User: What is the target, and where does the binder sit?

Advisor: The target is the bacterial transcriptional regulatory protein SrrA. The site combines helical surface with neighboring loops. All structures and binding outcomes here are computational predictions, not measurements.

User: Here is the target: MPDGKKPKILVIDDDDLVRATIVAVLERADVEVSEAADGDVGMRLFEEGAHDVVITDILMPNREGIETIRDLRRSKEDVKIIAISGGGNIDKMQLLDLAQKFGADRVLPKPFTPQQVLTTLDEVLAERD

And the starting 87-residue minibinder, our first reference: PSEEDLSEEEREELEKKLEKKAKEVEKEIKEKIKENEGKDKEAVLYYKYLLQQLQESKKKMKQGSKAALLFKKELKMIEKMVKEGLN

The predicted pose of the binder on its target:
Amino acid sequence: MPDGKKPKILVIDDDDLVRATIVAVLERADVEVSEAADGDVGMRLFEEGAHDVVITDILMPNREGIETIRDLRRSKEDVKIIAISGGGNIDKMQLLDLAQKFGADRVLPKPFTPQQVLTTLDEVLAERD
Amino acid sequence: PSEEDLSEEEREELEKKLEKKAKEVEKEIKEKIKENEGKDKEAVLYYKYLLQQLQESKKKMKQGSKAALLFKKELKMIEKMVKEGLN
């Protein structure tokens, strides 16, 4: 077990309520959380903190989420990325295809449950090696 | 069935039924917010989030940018999430 080091999670979302909800769910996990309301602030925090996982909305204004994901990968190739998307019930294979198109490790469609957030986080953390 | 299989009358009837159900779910969410106000800040945030998601989805259906059948699936999901709560 990696003792003494909490995974560092960065949440990037311009929707204050969605971002606050994700942060509240993450407080139930043993992780360290930073948050940003836009991609530029998010990238600045990421470059300073080198987070293990980034949870980012793909539909942010002025900067496409895909470009943010690309910038994250350029800064830290092994960062785990969970992309938040709009959408209804999408079967699991379609979500994996969508993640590949965005260059993300997982996609989390809205509306999401607390369990979906935590399970998705656990999955990407397990894949860090 | 897809949205393409519904007559205009059938789609309008479905939308009216869904709007009525959505009002019922919105009421449940608002009751949950009231029950948790001043007691559980995280629960209040969660229920406000669910209300926002429901209202945005309903708006897209009424504006024609979201199929009524897709809204129906999302409404059922949100109702389940309200009953299960943050925990």

Does replacing Y with A at binder position 49 outperform it?

Advisor: No, it is predicted to do far worse. In the binder's second helix, Y49 lies against target L17, V18, T21 and F112 and hydrogen-bonds to the F112 backbone. Alanine has neither ring nor hydroxyl to serve this largely hydrophobic patch, and the variant cannot be placed reliably.

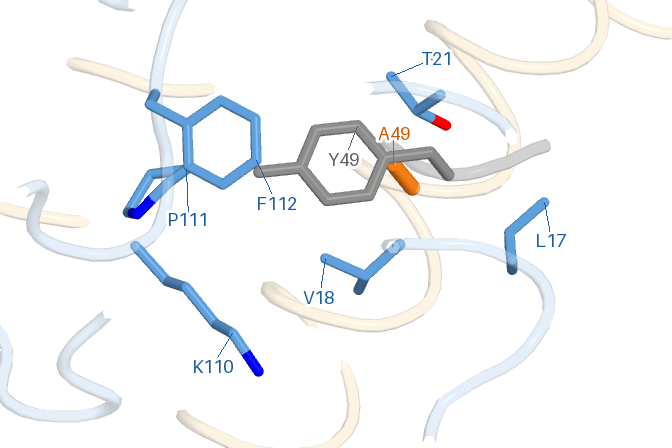
Y to A at position 49, with the old side chain gray, the new orange, and target L17, V18, T21 and F112 among those in blue. Here and below, any dashes link polar atoms that lie close in one sampled model; only those that persist from model to model count as bonds in the text.

User: Would Q to V at position 53 help or hurt?

Advisor: Hurt, by prediction. Glutamine touches target K110 and P111, while valine reaches only P111. Binder I78 also loses P111, though L45 gains a backbone hydrogen bond to target T21. A longer, polar side chain probably suits the lysine better.

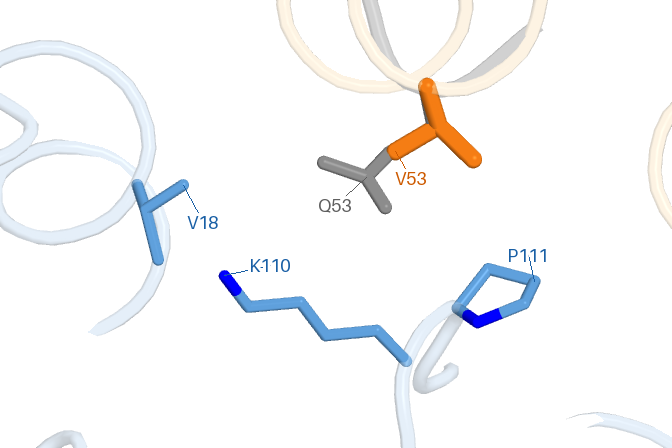
Q to V at position 53, with target V18, K110 and P111.

User: With L to K at position 6, would binding suffer?

Advisor: No, it is expected to hold steady. Neither residue makes lasting target contact from this loop. The reference is unchanged.

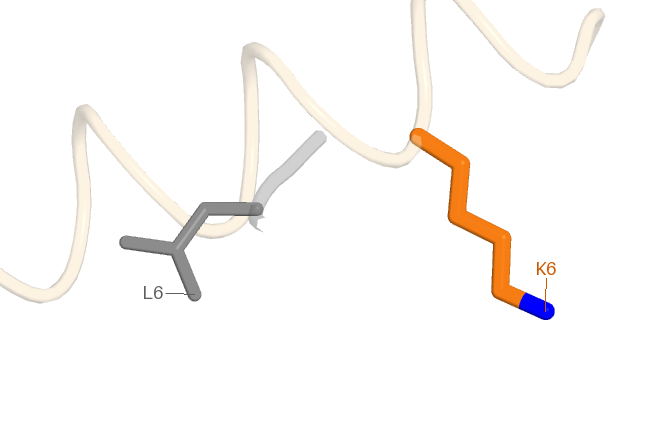
L to K at position 6, old binder overlaid on new, with no target residue nearby.

User: Does K to E at position 72 strengthen, weaken or preserve binding?

Advisor: Preserves it, by this estimate, and is not kept. This third-helix position has no stable target contact with either charge.

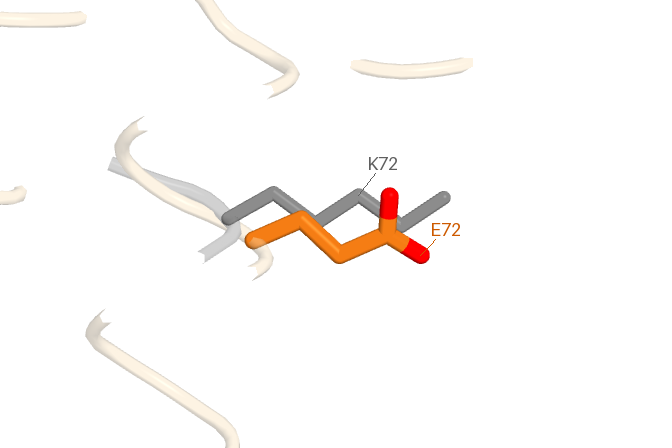
K to E at position 72, with no target residue nearby.

User: Would you anticipate weaker binding from Y to R at position 49?

Advisor: Yes, much weaker binding is predicted. Tyrosine's contacts give way to an uncertain placement. Arginine is large, but its flexible, charged side chain seems a poor substitute on a hydrophobic patch.

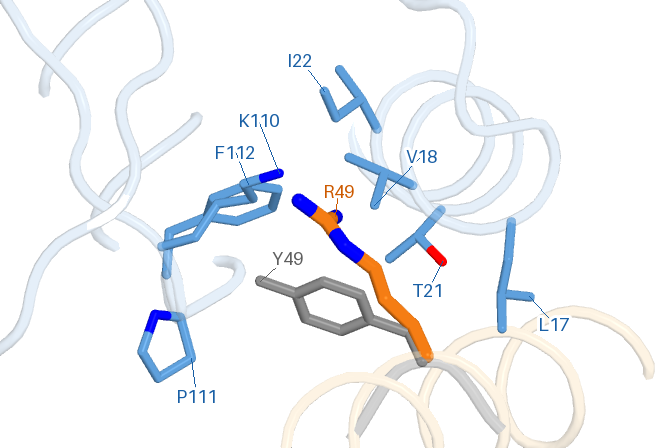
Y to R at position 49, overlaid on the reference, with target L17, V18, T21 and F112.

User: Is it fair to say E to V at position 42 beats the reference?

Advisor: Yes, it is predicted to bind better, and becomes the reference. Both residues touch target A24, but valine removes a negative charge near target E27, plausibly relieving repulsion. Binder L45 adds packing and a backbone hydrogen bond with target T21, and binder Y46 reaches target T113.

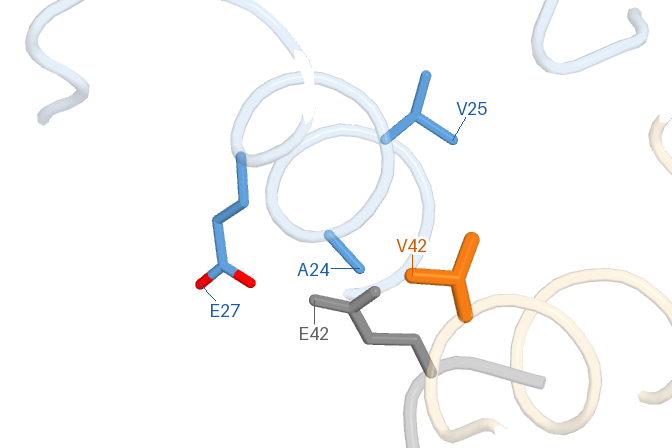
E to V at position 42, with target A24, V25 and E27.

User: Would Y to D at position 49 help or hurt?

Advisor: Hurt, the prediction says. Aspartate touches only target L17, giving up V18, T21, P111 and F112, hydrogen bond included. New contacts elsewhere with target P111 and P114 apparently cannot make up for the ring.

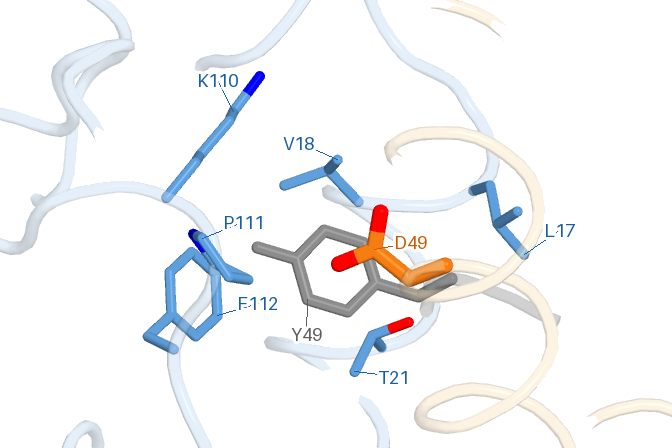
Y to D at position 49, with target L17, V18, T21, P111 and F112.

User: Would binding suffer with L to K at position 45 plus M to S at position 77?

Advisor: Yes, predicted binding suffers badly. Lysine keeps target A20 and the backbone hydrogen bond to T21, but no longer nestles against T21. Serine loses methionine's contacts with target N89 and P111. Either loss of nonpolar bulk could be responsible.

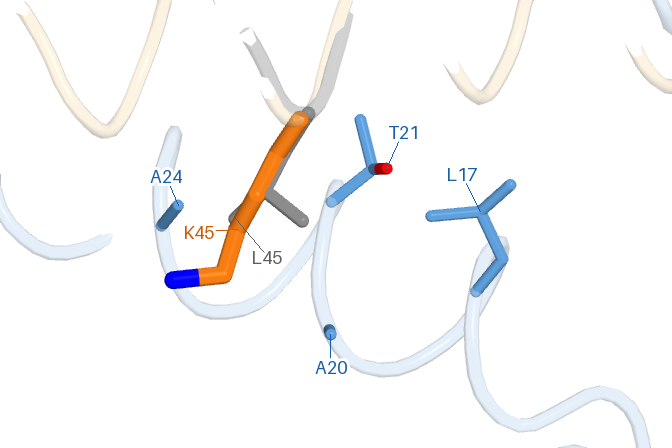
L to K at position 45, with target L17, A20, T21 and A24.

User: What is your estimate for L to V at position 45 with E to K at position 74?

Advisor: Computed binding weakens greatly. Valine still meets target A20 and T21, without the backbone hydrogen bond. Binder position 74 goes from grazing target G88 to resting on P111. Elsewhere, binder Y46 loses target T113 and binder M77 loses target N89, though a hydrogen bond to target R28 appears. The two effects cannot be separated.

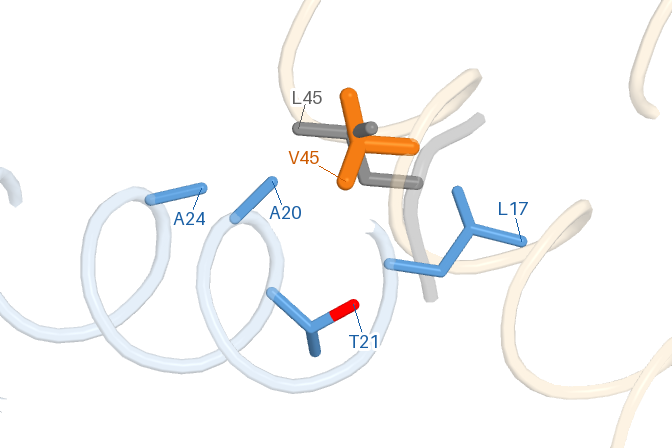
L to V at position 45, with target L17, A20, T21 and A24.

User: Should we expect Y to W at position 46 to bind less well?

Advisor: No, better binding is expected, and this becomes the reference. Tryptophan retains tyrosine's contacts with target T113 and P114, adds T21, and hydrogen-bonds to the F112 backbone. Its larger ring system probably bridges helix and loop more fully. Binder L86 gains target P114, while binder M77 loses target N89.

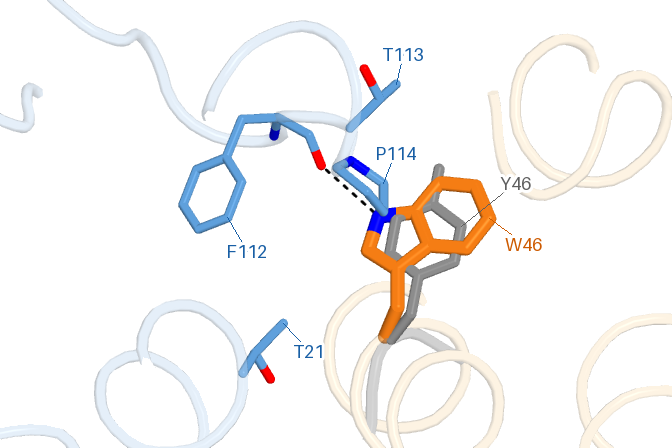
Y to W at position 46, with target T21, F112, T113 and P114.

User: Does L to V at position 45 with Q to H at position 52 outperform that reference?

Advisor: No, it is predicted to underperform. Histidine preserves glutamine's hydrogen bond to target D15 and contact with L17, whereas valine again loses the backbone bond to T21. That casts suspicion on valine, which suits helices less than leucine does, but no variant isolates it.

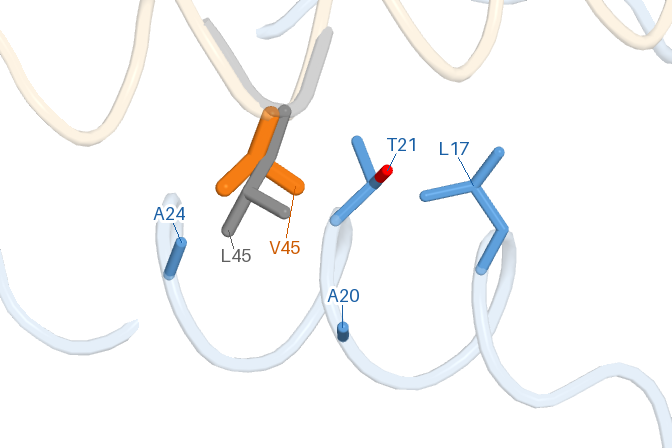
L to V at position 45, with target L17, A20, T21 and A24.

User: Would Q to E at position 53 plus Q to R at position 55 help or hurt?

Advisor: Help, as modelled, and both enter the reference. Position 53 touches target K110 before and after, while position 55 makes no consistent target contact. Glutamate may complement the lysine's charge, but no salt bridge appears, and the contacts do not show which replacement matters.

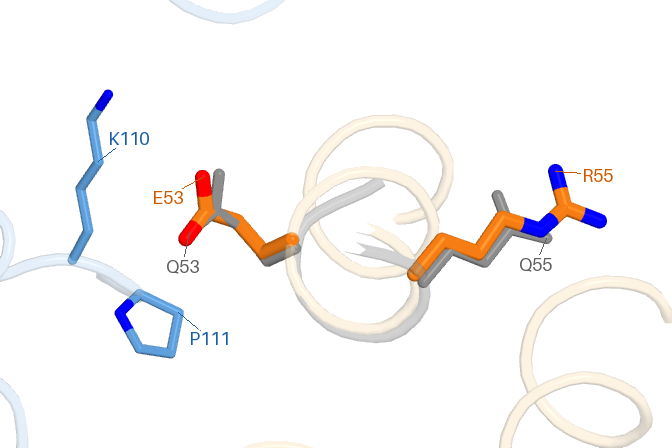
Q to E at position 53 and Q to R at position 55, with target K110 and P111.

User: Would S to Q at position 57 make binding suffer?

Advisor: No, predicted binding stays level. Neither side chain engages the target steadily, and serine stays.

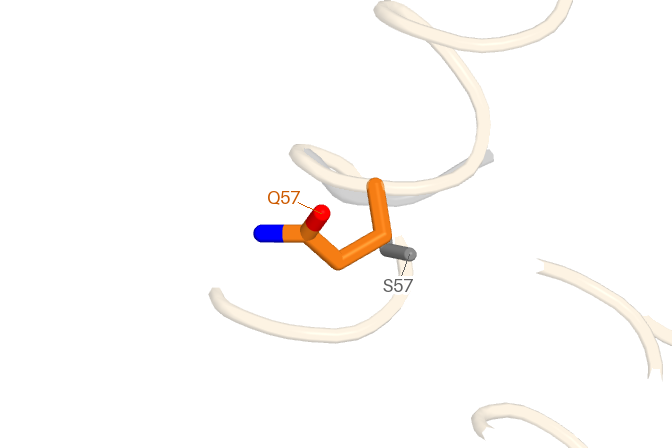
S to Q at position 57, with no target residue nearby.

User: Does M to E at position 77 strengthen, weaken or preserve binding?

Advisor: Preserves it, by prediction. Methionine lies against target N89 and P111, while glutamate only brushes P111, so those contacts seem dispensable here. The reference keeps methionine.

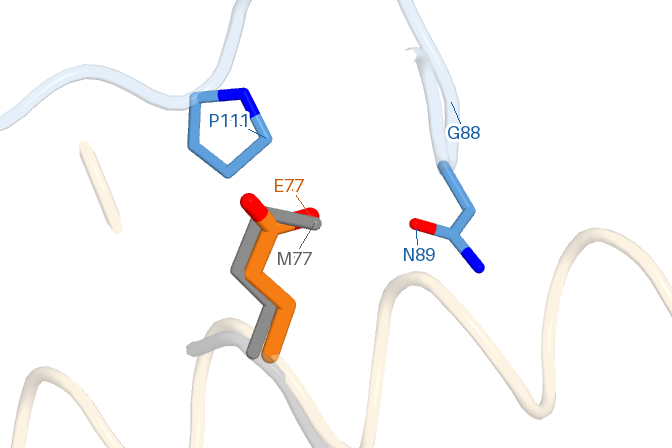
M to E at position 77, with target G88, N89 and P111.

User: Would you anticipate weaker binding from Y to R at position 49 with E to I at position 53?

Advisor: Yes, far weaker binding is expected. Arginine keeps target L17 and V18 and forms a salt bridge with D15, but loses P111 and F112 and sits near positively charged K110. Isoleucine trades target K110 for P111. Binder Q52 also lets go of target D15 and L17. The salt bridge apparently cannot offset the combined losses.

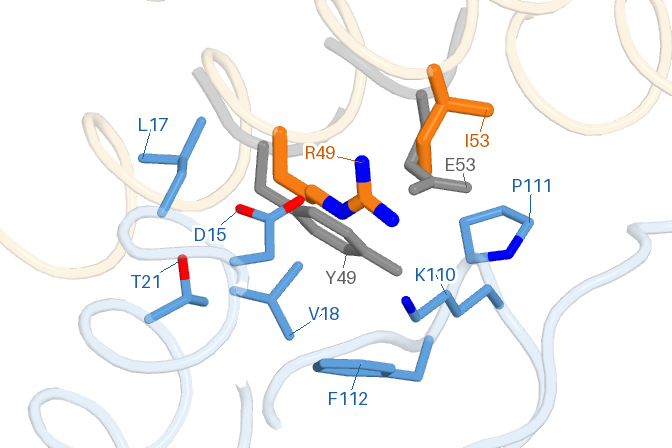
Y to R at position 49 and E to I at position 53, with target D15, L17, V18, K110, P111 and F112.

User: Does D to N at position 40 with L to Y at position 50 beat the reference?

Advisor: No, it is predicted to fall far short. Neutral asparagine loses aspartate's salt bridge to target R28. Leucine skims target P111, and tyrosine only skims F112, T113 and P114. Despite some new packing nearby, binder L45 and W46 lose their hydrogen bonds to the target. Lost charge, added bulk or both may be responsible.

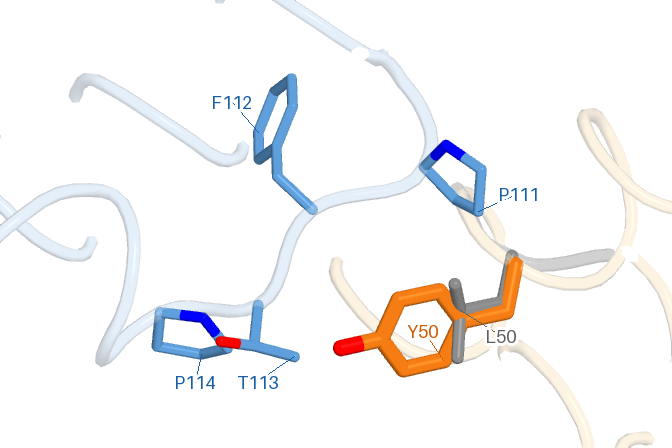
L to Y at position 50, with target P111, F112, T113 and P114.

User: Would D to E at position 40 help or hurt?

Advisor: Neither, really, according to the prediction. Both acids form the salt bridge with target R28, suggesting this binder loop accommodates either length. Aspartate stays.

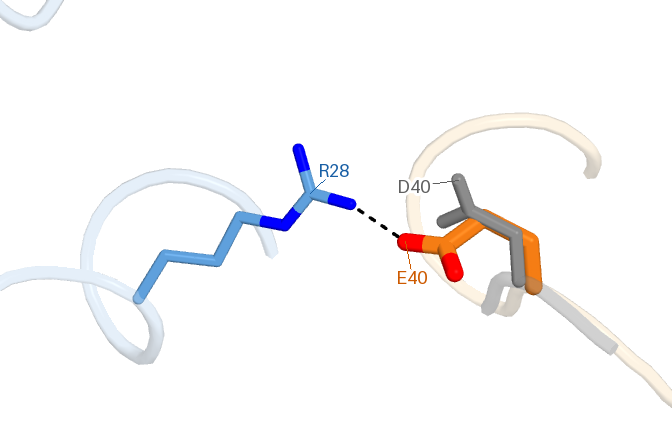
D to E at position 40, with target R28.

User: Which design comes out best?

Advisor: The one carrying E to V at position 42, Y to W at position 46, Q to E at position 53 and Q to R at position 55. It is predicted to bind far better than the start, with a confidently modelled interface.

Its sequence is: PSEEDLSEEEREELEKKLEKKAKEVEKEIKEKIKENEGKDKVAVLWYKYLLQELRESKKKMKQGSKAALLFKKELKMIEKMVKEGLN

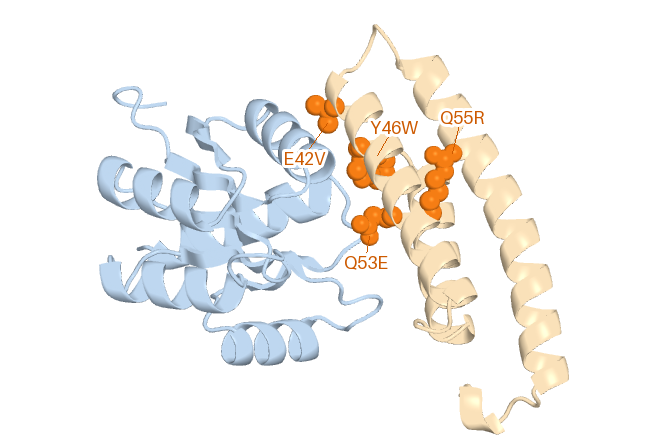
The final complex, with the target pale blue, the binder pale orange and the changed side chains as orange spheres.

User: So what does this target want from a binder?

Advisor: The predictions favor an interface carried by the binder's second helix, with aromatic W46 and Y49 covering the patch from target L17, V18 and T21 across to P111 through P114, each hydrogen-bonding to the F112 backbone. Beside them, they favor a small nonpolar residue at binder position 42 and probably leucine at 45.

Around that center, the favored design has an acid at position 40 facing target R28, a hydrogen-bonding residue at 52 facing target D15, and a long polar residue at 53 beside target K110, though much of this evidence comes from paired replacements. Binder positions 6, 57, 72 and 77 tolerate the single replacements tried.

The predictions argue against small or charged residues at position 49, an acid near target E27, and valine at 53. More tentatively, avoid lysine or valine at 45, and added bulk at 50 together with a neutral residue at 40.